# Substitutions in a minibinder against a bacterial DUF3568 family protein

The surface this binder covers on its target, a bacterial DUF3568 family protein, centres on a helix bearing phenylalanine, alanine and leucine side chains, with lysines and acidic residues nearby. The binder, a helical protein of 73 residues, starts out meeting this surface mainly through helices 2 and 4.

Target sequence: MPKKTFIALALLSVLVTATGCDTSLQVGDKVMGIQSGSFFFTDGTLRTQYKGASFDKTWEACEKTLKDMKALNIVKQKKISSGTMEAVMEGENVTITVEYVERDLTMVAVRIGVSGNNFASSLVHKKVKENLMKR

Starting binder sequence: NEEEVEELIKSIKVLILEAGEENEMDPEDIVDVLLEALKNNPEFKKALKEADDEDDIWRIVFRLLIKYDKQNQ

This is the structural model for those sequences.
């Protein structure tokens, strides 16, 4: 059996257990559909755009993500439509860049370590998206 | 404890390598599988008994992914 089929079956069983949470996304005052675009891993940095999230809300979600994960030595430089956060998380240097693209479309870039780490950056992106959806 | 973490990372390493090599699964999808496996595995949750809250799970998975990357260098 192709291993892609096996992984797809594992994903399907996970989706069945979590589907009720995702399919229950209803428009409330602060509950909106958040969707990430394609992920691009270039020069050690993992980038995507979050549709449905303003720059300020995305910035706040990134701040909460670093706080939730007990990041140390957080240094923030926020401008009107862009900014960076630098911190140490579990002994690794983490840099998060947030950029305004347009209304309700925000770019987030995550770099972990000197050479980058695609899987760990993907985890950070997932936590950021979760924090956007909890609002 | 550290011994439970190392055994878990061996299992995760096999899953990541198989998905990346044969199925060309994107890293973000592999991370989704991993997170949902942890959320739905009562024995894994027991092994993390000393976790104070849900955010400790995210930190533990982050450490696992850092260790995985270092072991494959």
């Amino acid at each position: 059996m192709p291993k892609k089929t096996f992984i797809a079956l594992a994903l399907l069983s996970v989706l069945v257990t979590a589907t009720g949470c995702d399919t229950s996304l209803q428009v409330g005052d602060k509950v909106m559909g958040i969707q990430s675009g394609s992920f691009f891993f270039t020069d050690g940095t993992l980038r995507t755009q979050y549709k449905g999230a303003s720059f300020d809300k995305t910035w706040e979600a990134c701040e909460k993500t670093l706080k939730d994960m007990k990041a140390l030595n957080i240094v923030k430089q926020k401008k009107i439509s862009s900014g960076t956060m630098e911190a140490v998380m579990e002994g690794e240097n983490v840099t998060i860049t947030v950029e305004y693209v347009e209304r309700d479309l925000t770019m987030v870039a995550v770099r972990i370590g000197v050479s980058g780490n695609n899987f760990a950056s993907s985890l950070v992106h997932k936590k950021v998206k979760e924090n956007l959806m909890k609002r | 404890n550290e011994e439970e973490v190392e055994e878990l990372i061996k299992s995760i390493k096999v899953l990541i390598l198989e998905a990346g090599e044969e199925n060309e699964m994107d890293p973000e999808d592999i991370v989704d599988v991993l997170l949902e496996a942890l959320k739905n595995n009562p024995e894994f949750k027991k092994a993390l008994k000393e976790a104070d809250d849900e955010d400790d799970i995210w930190r533990i998975v982050f450490r696992l992914l850092i260790k995985y990357d270092k072991q494959n260098q």

No binding measurements enter this account; every structure and outcome is predicted. Each variant is made from the running best, initially the starting design, and compared with it.

## L35→F and F62→Q

Against the target, the variant with L35→F and F62→Q is predicted to perform far worse than the running best. Binder F62 originally sits among target M69, M89, I112, A120, L123 and V124, and binder L35 touches target L123. The variant cannot be placed reliably. A polar glutamine probably suits that hydrophobic pocket poorly, although the pair leaves the blame unassigned.

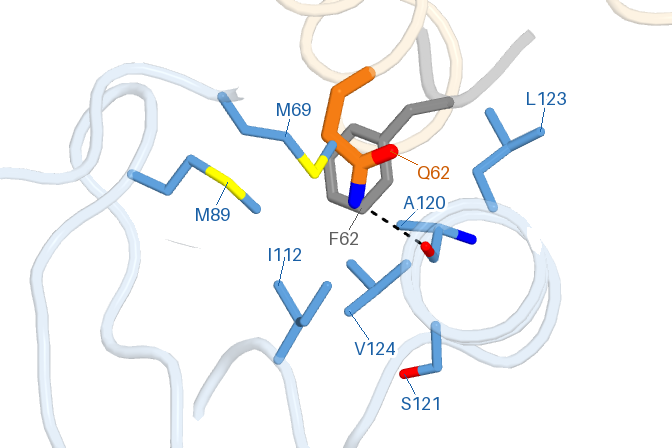
F62→Q, with the old side chain gray, the new one orange, and target residues including M69, I112 and L123 blue. Only one of the repeated predictions is pictured each time, with dashes for its possible hydrogen bonds; only those that persist from model to model count as bonds in the text.

## E36→I and R59→W

Predicted binding, given E36→I and R59→W, drops. Binder position 36 makes no lasting contact in either form. Binder R59 lies against target M69 and K70 and forms a salt bridge with E90; tryptophan keeps only M69, and the binder moves. Losing the charge pair is a plausible cause, so far untested alone.

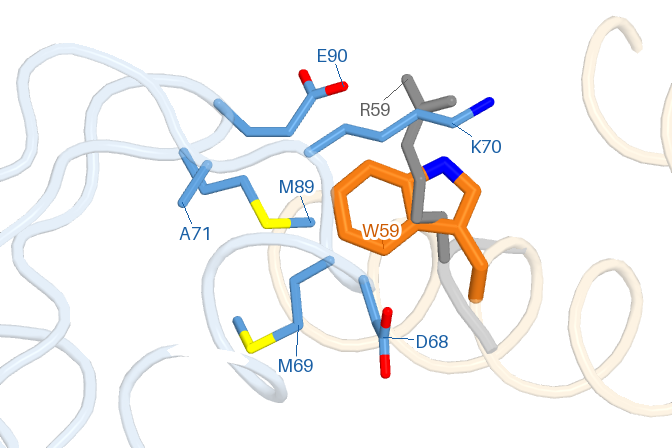
R59→W with target residues including M69, K70 and E90.

## E18→P

Here E18→P is examined, and predicted binding is essentially unaffected. Neither side chain engages the target steadily from this position in helix 1. The binder shifts, bringing its I9, I12 and K13 onto target F119 while giving up some helix 2 contacts. These changes may offset each other, and the starting design stays.

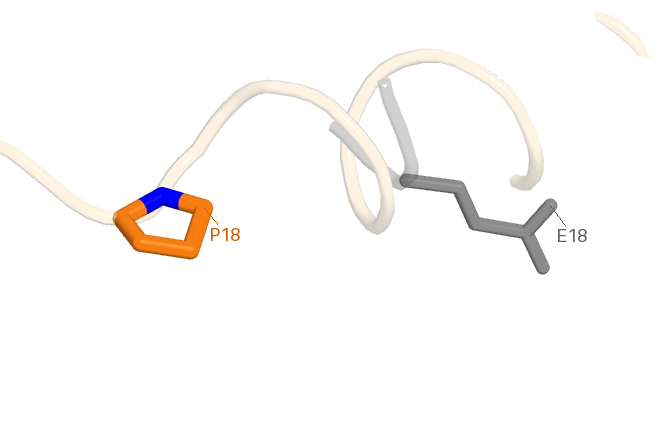
E18→P, with the old binder overlaid on the new pose and no target residue near enough to draw.

## F62→A

F62→A on the binder: predicted binding far down against the running best. Alanine removes the ring that reaches into the pocket around target M69, M89, I112 and V124, and no dependable bound arrangement emerges. This single substitution shows that the modelled interface relies on binder F62, most likely because it buries so much nonpolar surface.

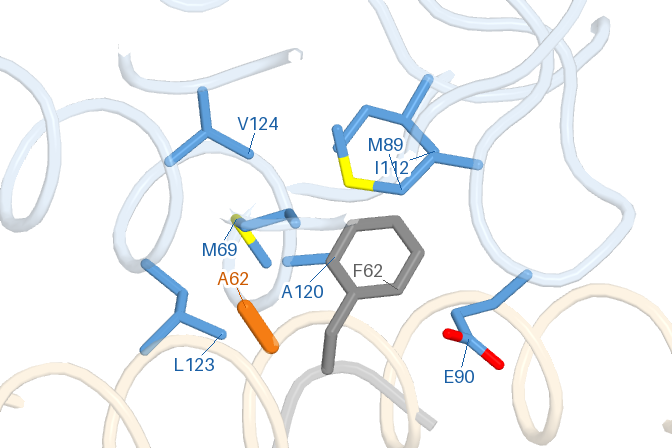
F62→A laid onto the earlier pose, with target residues including M69, M89, I112 and V124.

## D69→H

The D69→H variant is predicted to perform far better than the running best. Binder D69, on helix 4, rests against target N117. Histidine keeps that contact and adds a hydrogen bond to the backbone of target G116. Its ring can donate a hydrogen bond, as a charged aspartate cannot, which may suit this loop.

The binder also resettles: its L8 and I12 reach target L123, while some helix 2 contacts go. D69→H is carried forward.

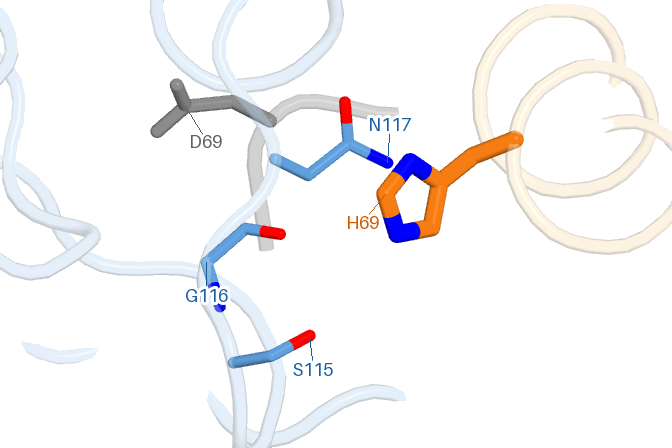
D69→H beside target S115, G116 and N117, with the old binder overlaid on the new pose.

## W58→Y

Modelled binding, given W58→Y, stays about level. Binder W58 spans target M69, L123, K126, K127 and E130. The smaller tyrosine lets go of M69 and K126 but hydrogen bonds to E130, which may compensate in this pose. The running best keeps tryptophan.

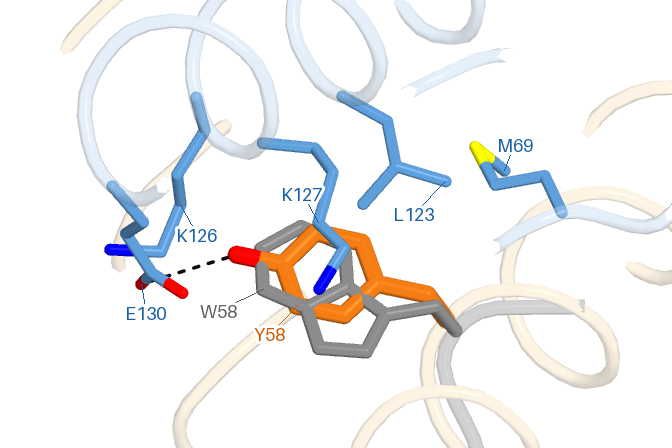
W58→Y among target M69, L123, K126, K127 and E130.

## A19→Y and D55→L

Here A19→Y and D55→L are examined, and computed binding is little changed. Binder A19 only grazes target L46 and N118, whereas tyrosine settles against F39 and L46. At binder position 55, leucine removes a negative charge close to target D68, but also a salt bridge with target K127. Gains and losses may cancel, and neither substitution is kept.

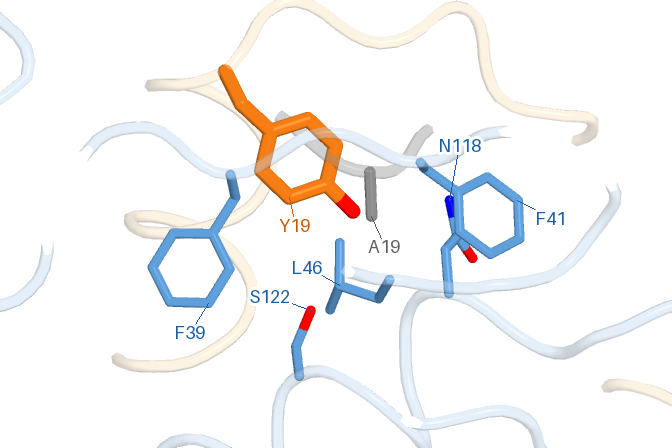
A19→Y with target residues including F39, L46 and N118, the old binder overlaid on the new pose.

## G20→A and E22→P

G20→A with E22→P on the binder: predicted binding up against the running best. Neither original residue holds a contact, but binder A20 now meets target F119 and binder P22 meets target F39. Small nonpolar side chains plausibly suit these aromatic rings.

Helix 1 also changes partners. Binder E4 reaches target P2 and K4, and binder L8 leaves target L123 and K126 for K4, near the target's N-terminus. Both substitutions join H69 in the running best, with the credit undivided.

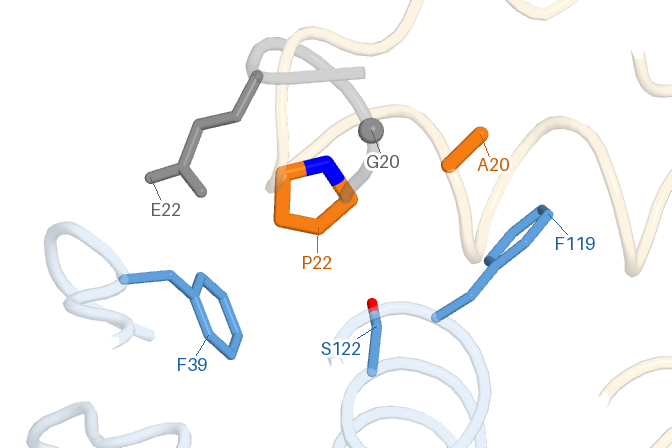
G20→A and E22→P with target F39, F119 and S122, the old binder overlaid on the new pose.

## E21→K and L64→A

The variant with E21→K and L64→A is expected to perform far worse than the running best. Neither position has a stable target contact before or after, so direct contacts do not explain this. The binder moves, and its E4 and L8 lose their hold on target K4. The charge reversal or the smaller side chain might disturb the binder's own structure.

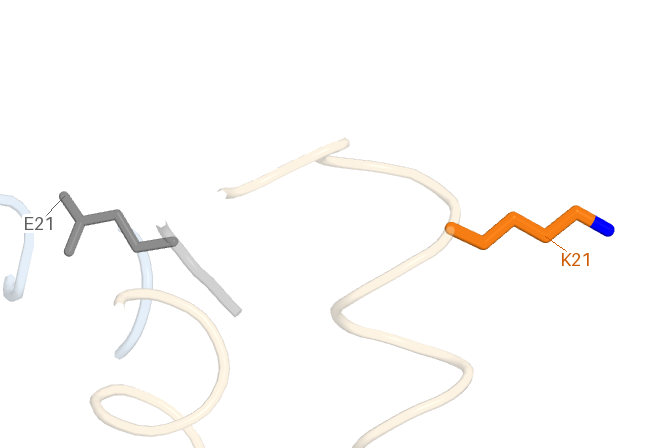
E21→K, with the old binder overlaid on the new pose and no target residue within drawing range.

## W58→Y and L65→I

Predicted binding, given W58→Y and L65→I, drops steeply. In the running best, binder W58 now also touches target L11. Tyrosine loses target L11, M69 and K126 while hydrogen bonding to E130, and the pose changes. Binder I65 retains leucine's partners, target F119, A120 and L123, though its branching near the backbone is less suited to a helix. Either substitution could contribute.

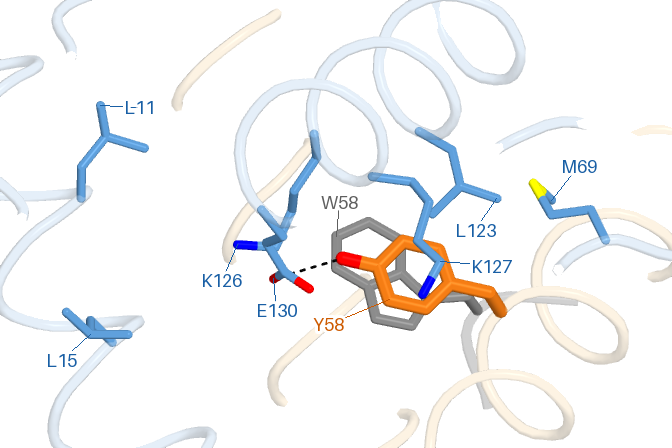
W58→Y with target residues including L11, M69, K126 and E130.

## N23→Q and R63→K

Here N23→Q and R63→K are examined, and modelled binding is greatly diminished. Binder N23 hydrogen bonds to target N118, a contact that glutamine fails to keep. Binder R63 forms a salt bridge with target E90, which lysine hardly reaches. Both substitutions preserve chemical character, suggesting that length and geometry matter at one or both sites.

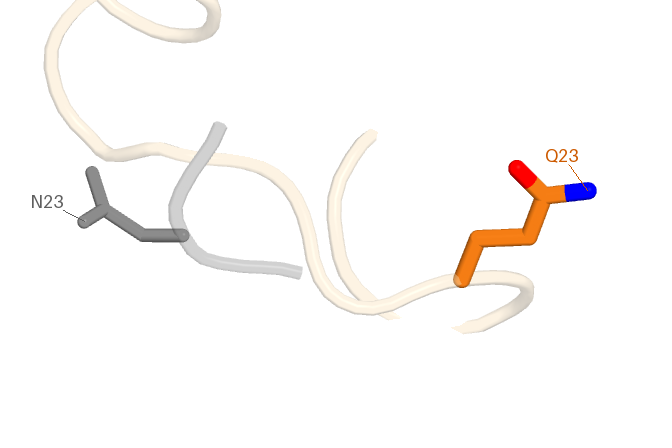
N23→Q, with the old binder overlaid on the new pose and no target residue close enough to show.

## E7→Y and E18→L

E7→Y with E18→L on the binder: predicted binding sharply down. Tyrosine makes firmer contact with target A8, but leucine forfeits the salt bridge that binder E18 now forms with target K126. The binder shifts, and its S11 loses a hydrogen bond to the backbone of target A8. Position 18 tolerates proline in the starting design, where it has no partner; acquiring one may have made it sensitive, although Y7 could also be responsible.

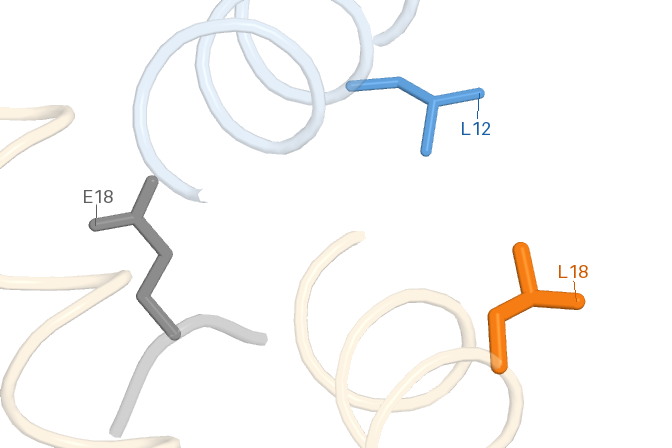
E18→L near target L12, with the old binder overlaid on the new pose.

## L15→K and L65→M

Against the target, the variant with L15→K and L65→M is predicted to perform far worse. Binder L15 nestles against the target's own L15 and L123, whereas lysine only brushes L123. Binder M65 still touches target F119, A120 and L123. Putting a charge against nonpolar leucines seems the likelier problem, but the methionine is not tested separately.

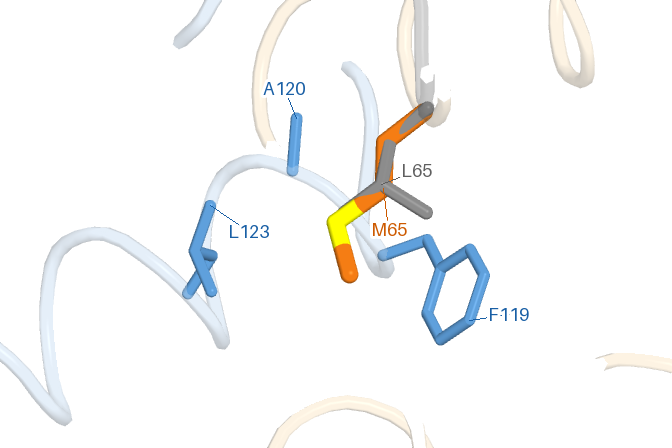
L65→M against target F119, A120 and L123, with the old binder overlaid on the new pose.

## R59→W and I66→Y

Computed binding, given R59→W and I66→Y, falls a long way. In the running best, binder R59 pairs with target E90 and binder I66 lies against target E92. The variant has no trustworthy placement, so its new contacts are unknown. The bulky rings may crowd this edge of the site, and tryptophan cannot replace arginine's charge.

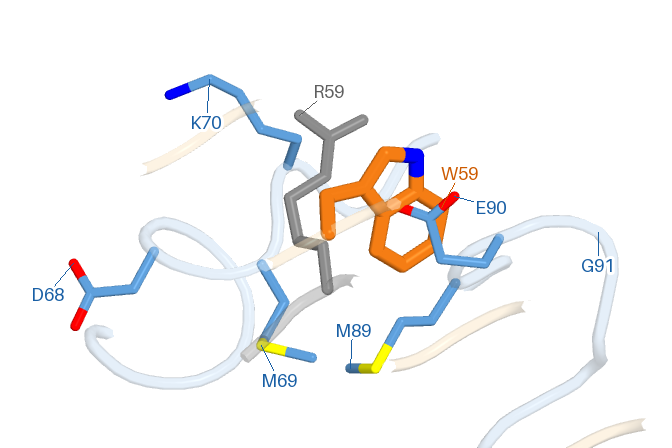
R59→W laid onto the earlier pose, with target residues including M69, K70 and E90.

## R59→S

Here R59→S is examined alone, and predicted binding is much diminished. Serine makes only glancing contact with target M69, K70 and E90, and the salt bridge to E90 disappears as the binder moves. Serine and tryptophan differ greatly in size, yet both appear in poorer variants, which suggests that this position needs arginine's combination of reach and positive charge.

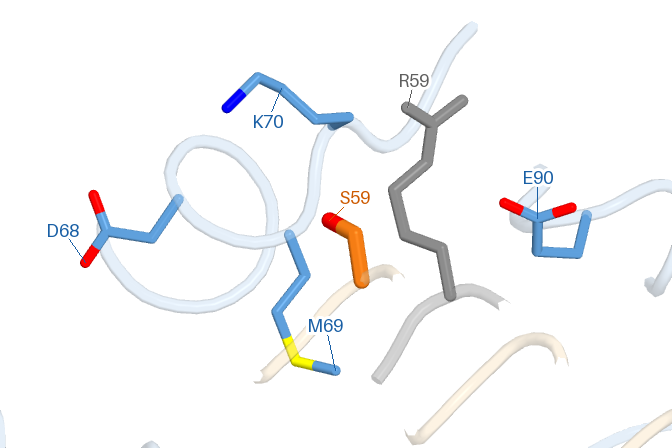
R59→S beside target D68, M69, K70 and E90.

## W58→Y in the design carrying A20, P22 and H69

W58→Y on the binder: predicted binding down against the running best. Tyrosine again hydrogen bonds to target E130 and loses L11, M69 and K126. The same substitution is neutral in the earlier design, where binder W58 does not touch target L11, so the larger ring may matter more in the present pose. The loss is also smaller than with L65→I included, implying that isoleucine adds a cost in that pair.

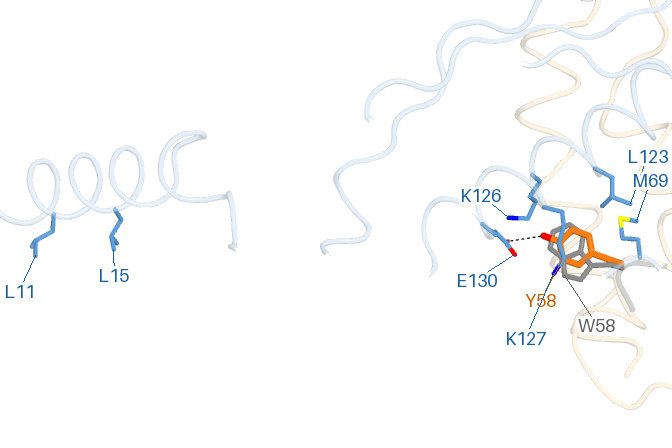
W58→Y with target residues including L11, L123, K127 and E130.

## N23→Q

The N23→Q variant is predicted to perform far worse than the running best. The hydrogen bond to target N118 vanishes, and binder E4 and L8 slip off target K4. One extra methylene probably puts the amide out of register. This substitution is enough for a large loss, so its earlier pairing says little about R63→K.

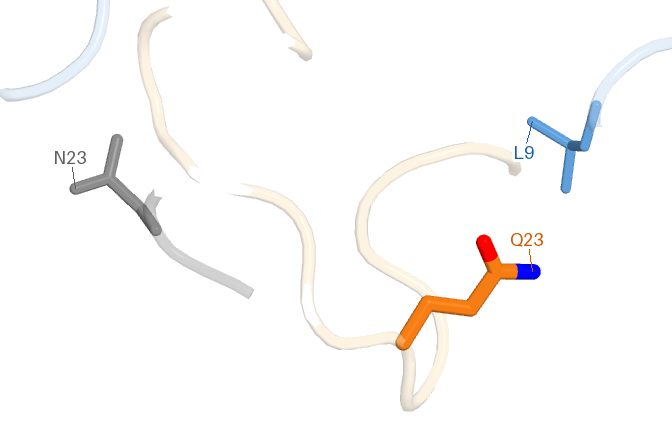
N23→Q near target L9, with the old binder overlaid on the new pose.

## E54→I and R63→K

Expected binding, given E54→I and R63→K, drops heavily. Binder E54 lies against target A10 and L11; isoleucine, though more hydrophobic, holds neither in the shifted pose. Binder K63 again fails to reproduce arginine's salt bridge with target E90. Both positions lose contacts, and their effects cannot be separated.

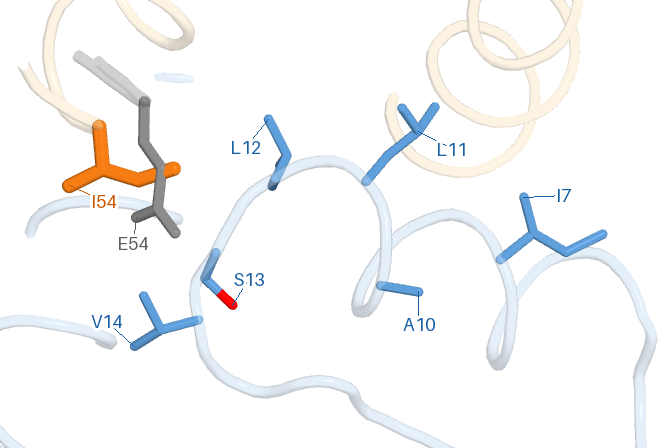
E54→I with target residues including I7, A10 and L11.

## A19→S and L48→M

Here A19→S and L48→M are examined, and predicted binding is strongly diminished. Binder A19 fits against target F119 and L123, with its backbone hydrogen bonded to target S122. Serine keeps none of this. Binder L48 only skims target K4, and methionine makes no lasting contact. A hydroxyl may be unwelcome on the nonpolar patch, whereas the earlier tyrosine at position 19 offers a ring for packing in a different pose. An effect of M48 remains possible.

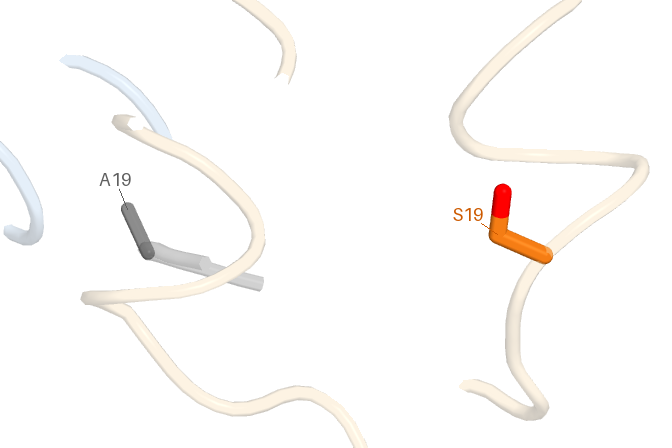
A19→S, with the old binder overlaid on the new pose and no target residue near enough to draw.

## The resulting design and what the target wants

The best design overall carries G20→A, E22→P and D69→H. It is predicted to bind far better than the starting design, and its interface is modelled with confidence.

Final binder sequence: NEEEVEELIKSIKVLILEAAEPNEMDPEDIVDVLLEALKNNPEFKKALKEADDEDDIWRIVFRLLIKYHKQNQ

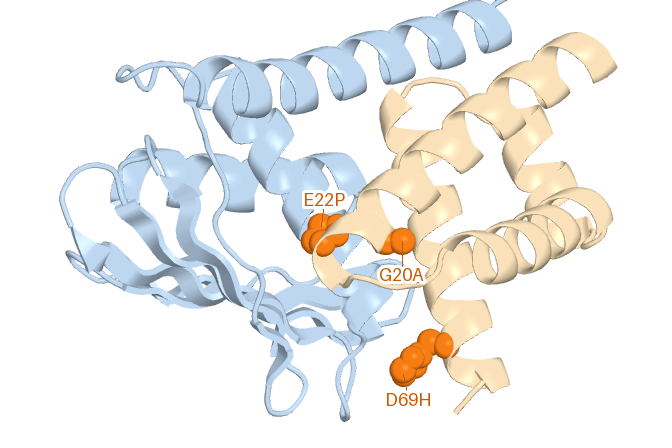
The whole final complex, with the target pale blue, the binder pale orange, and side chains that differ from the start as orange spheres.

The predictions favor a hydrophobic centre on binder helix 4. F62 fills the pocket around target M69, M89, I112 and V124, L65 covers target F119, A120 and L123, and the broad ring of W58 extends from target L11 to E130. Around this centre they favor polar groups with suitable reach: binder R59, and less certainly R63, facing target E90, and binder H69 bonding to the backbone of target G116.

On helix 1, the predictions favor compact nonpolar residues at binder positions 19, 20 and 22, against target F119 and F39, and asparagine at 23 for target N118. They also support keeping binder L15 against the target's leucines and binder E18 opposite target K126. Of these helix 1 preferences, only N23 rests on a single substitution in the final design.

The changes to avoid, by these predictions, are shrinking F62 or W58, removing the long positive side chain at 59, lengthening N23, and probably placing polar groups against the hydrophobic patch. Even conservative or non-contacting substitutions deserve caution, since many poorer variants also lose helix 1 contacts with the target's N-terminus, away from the positions changed.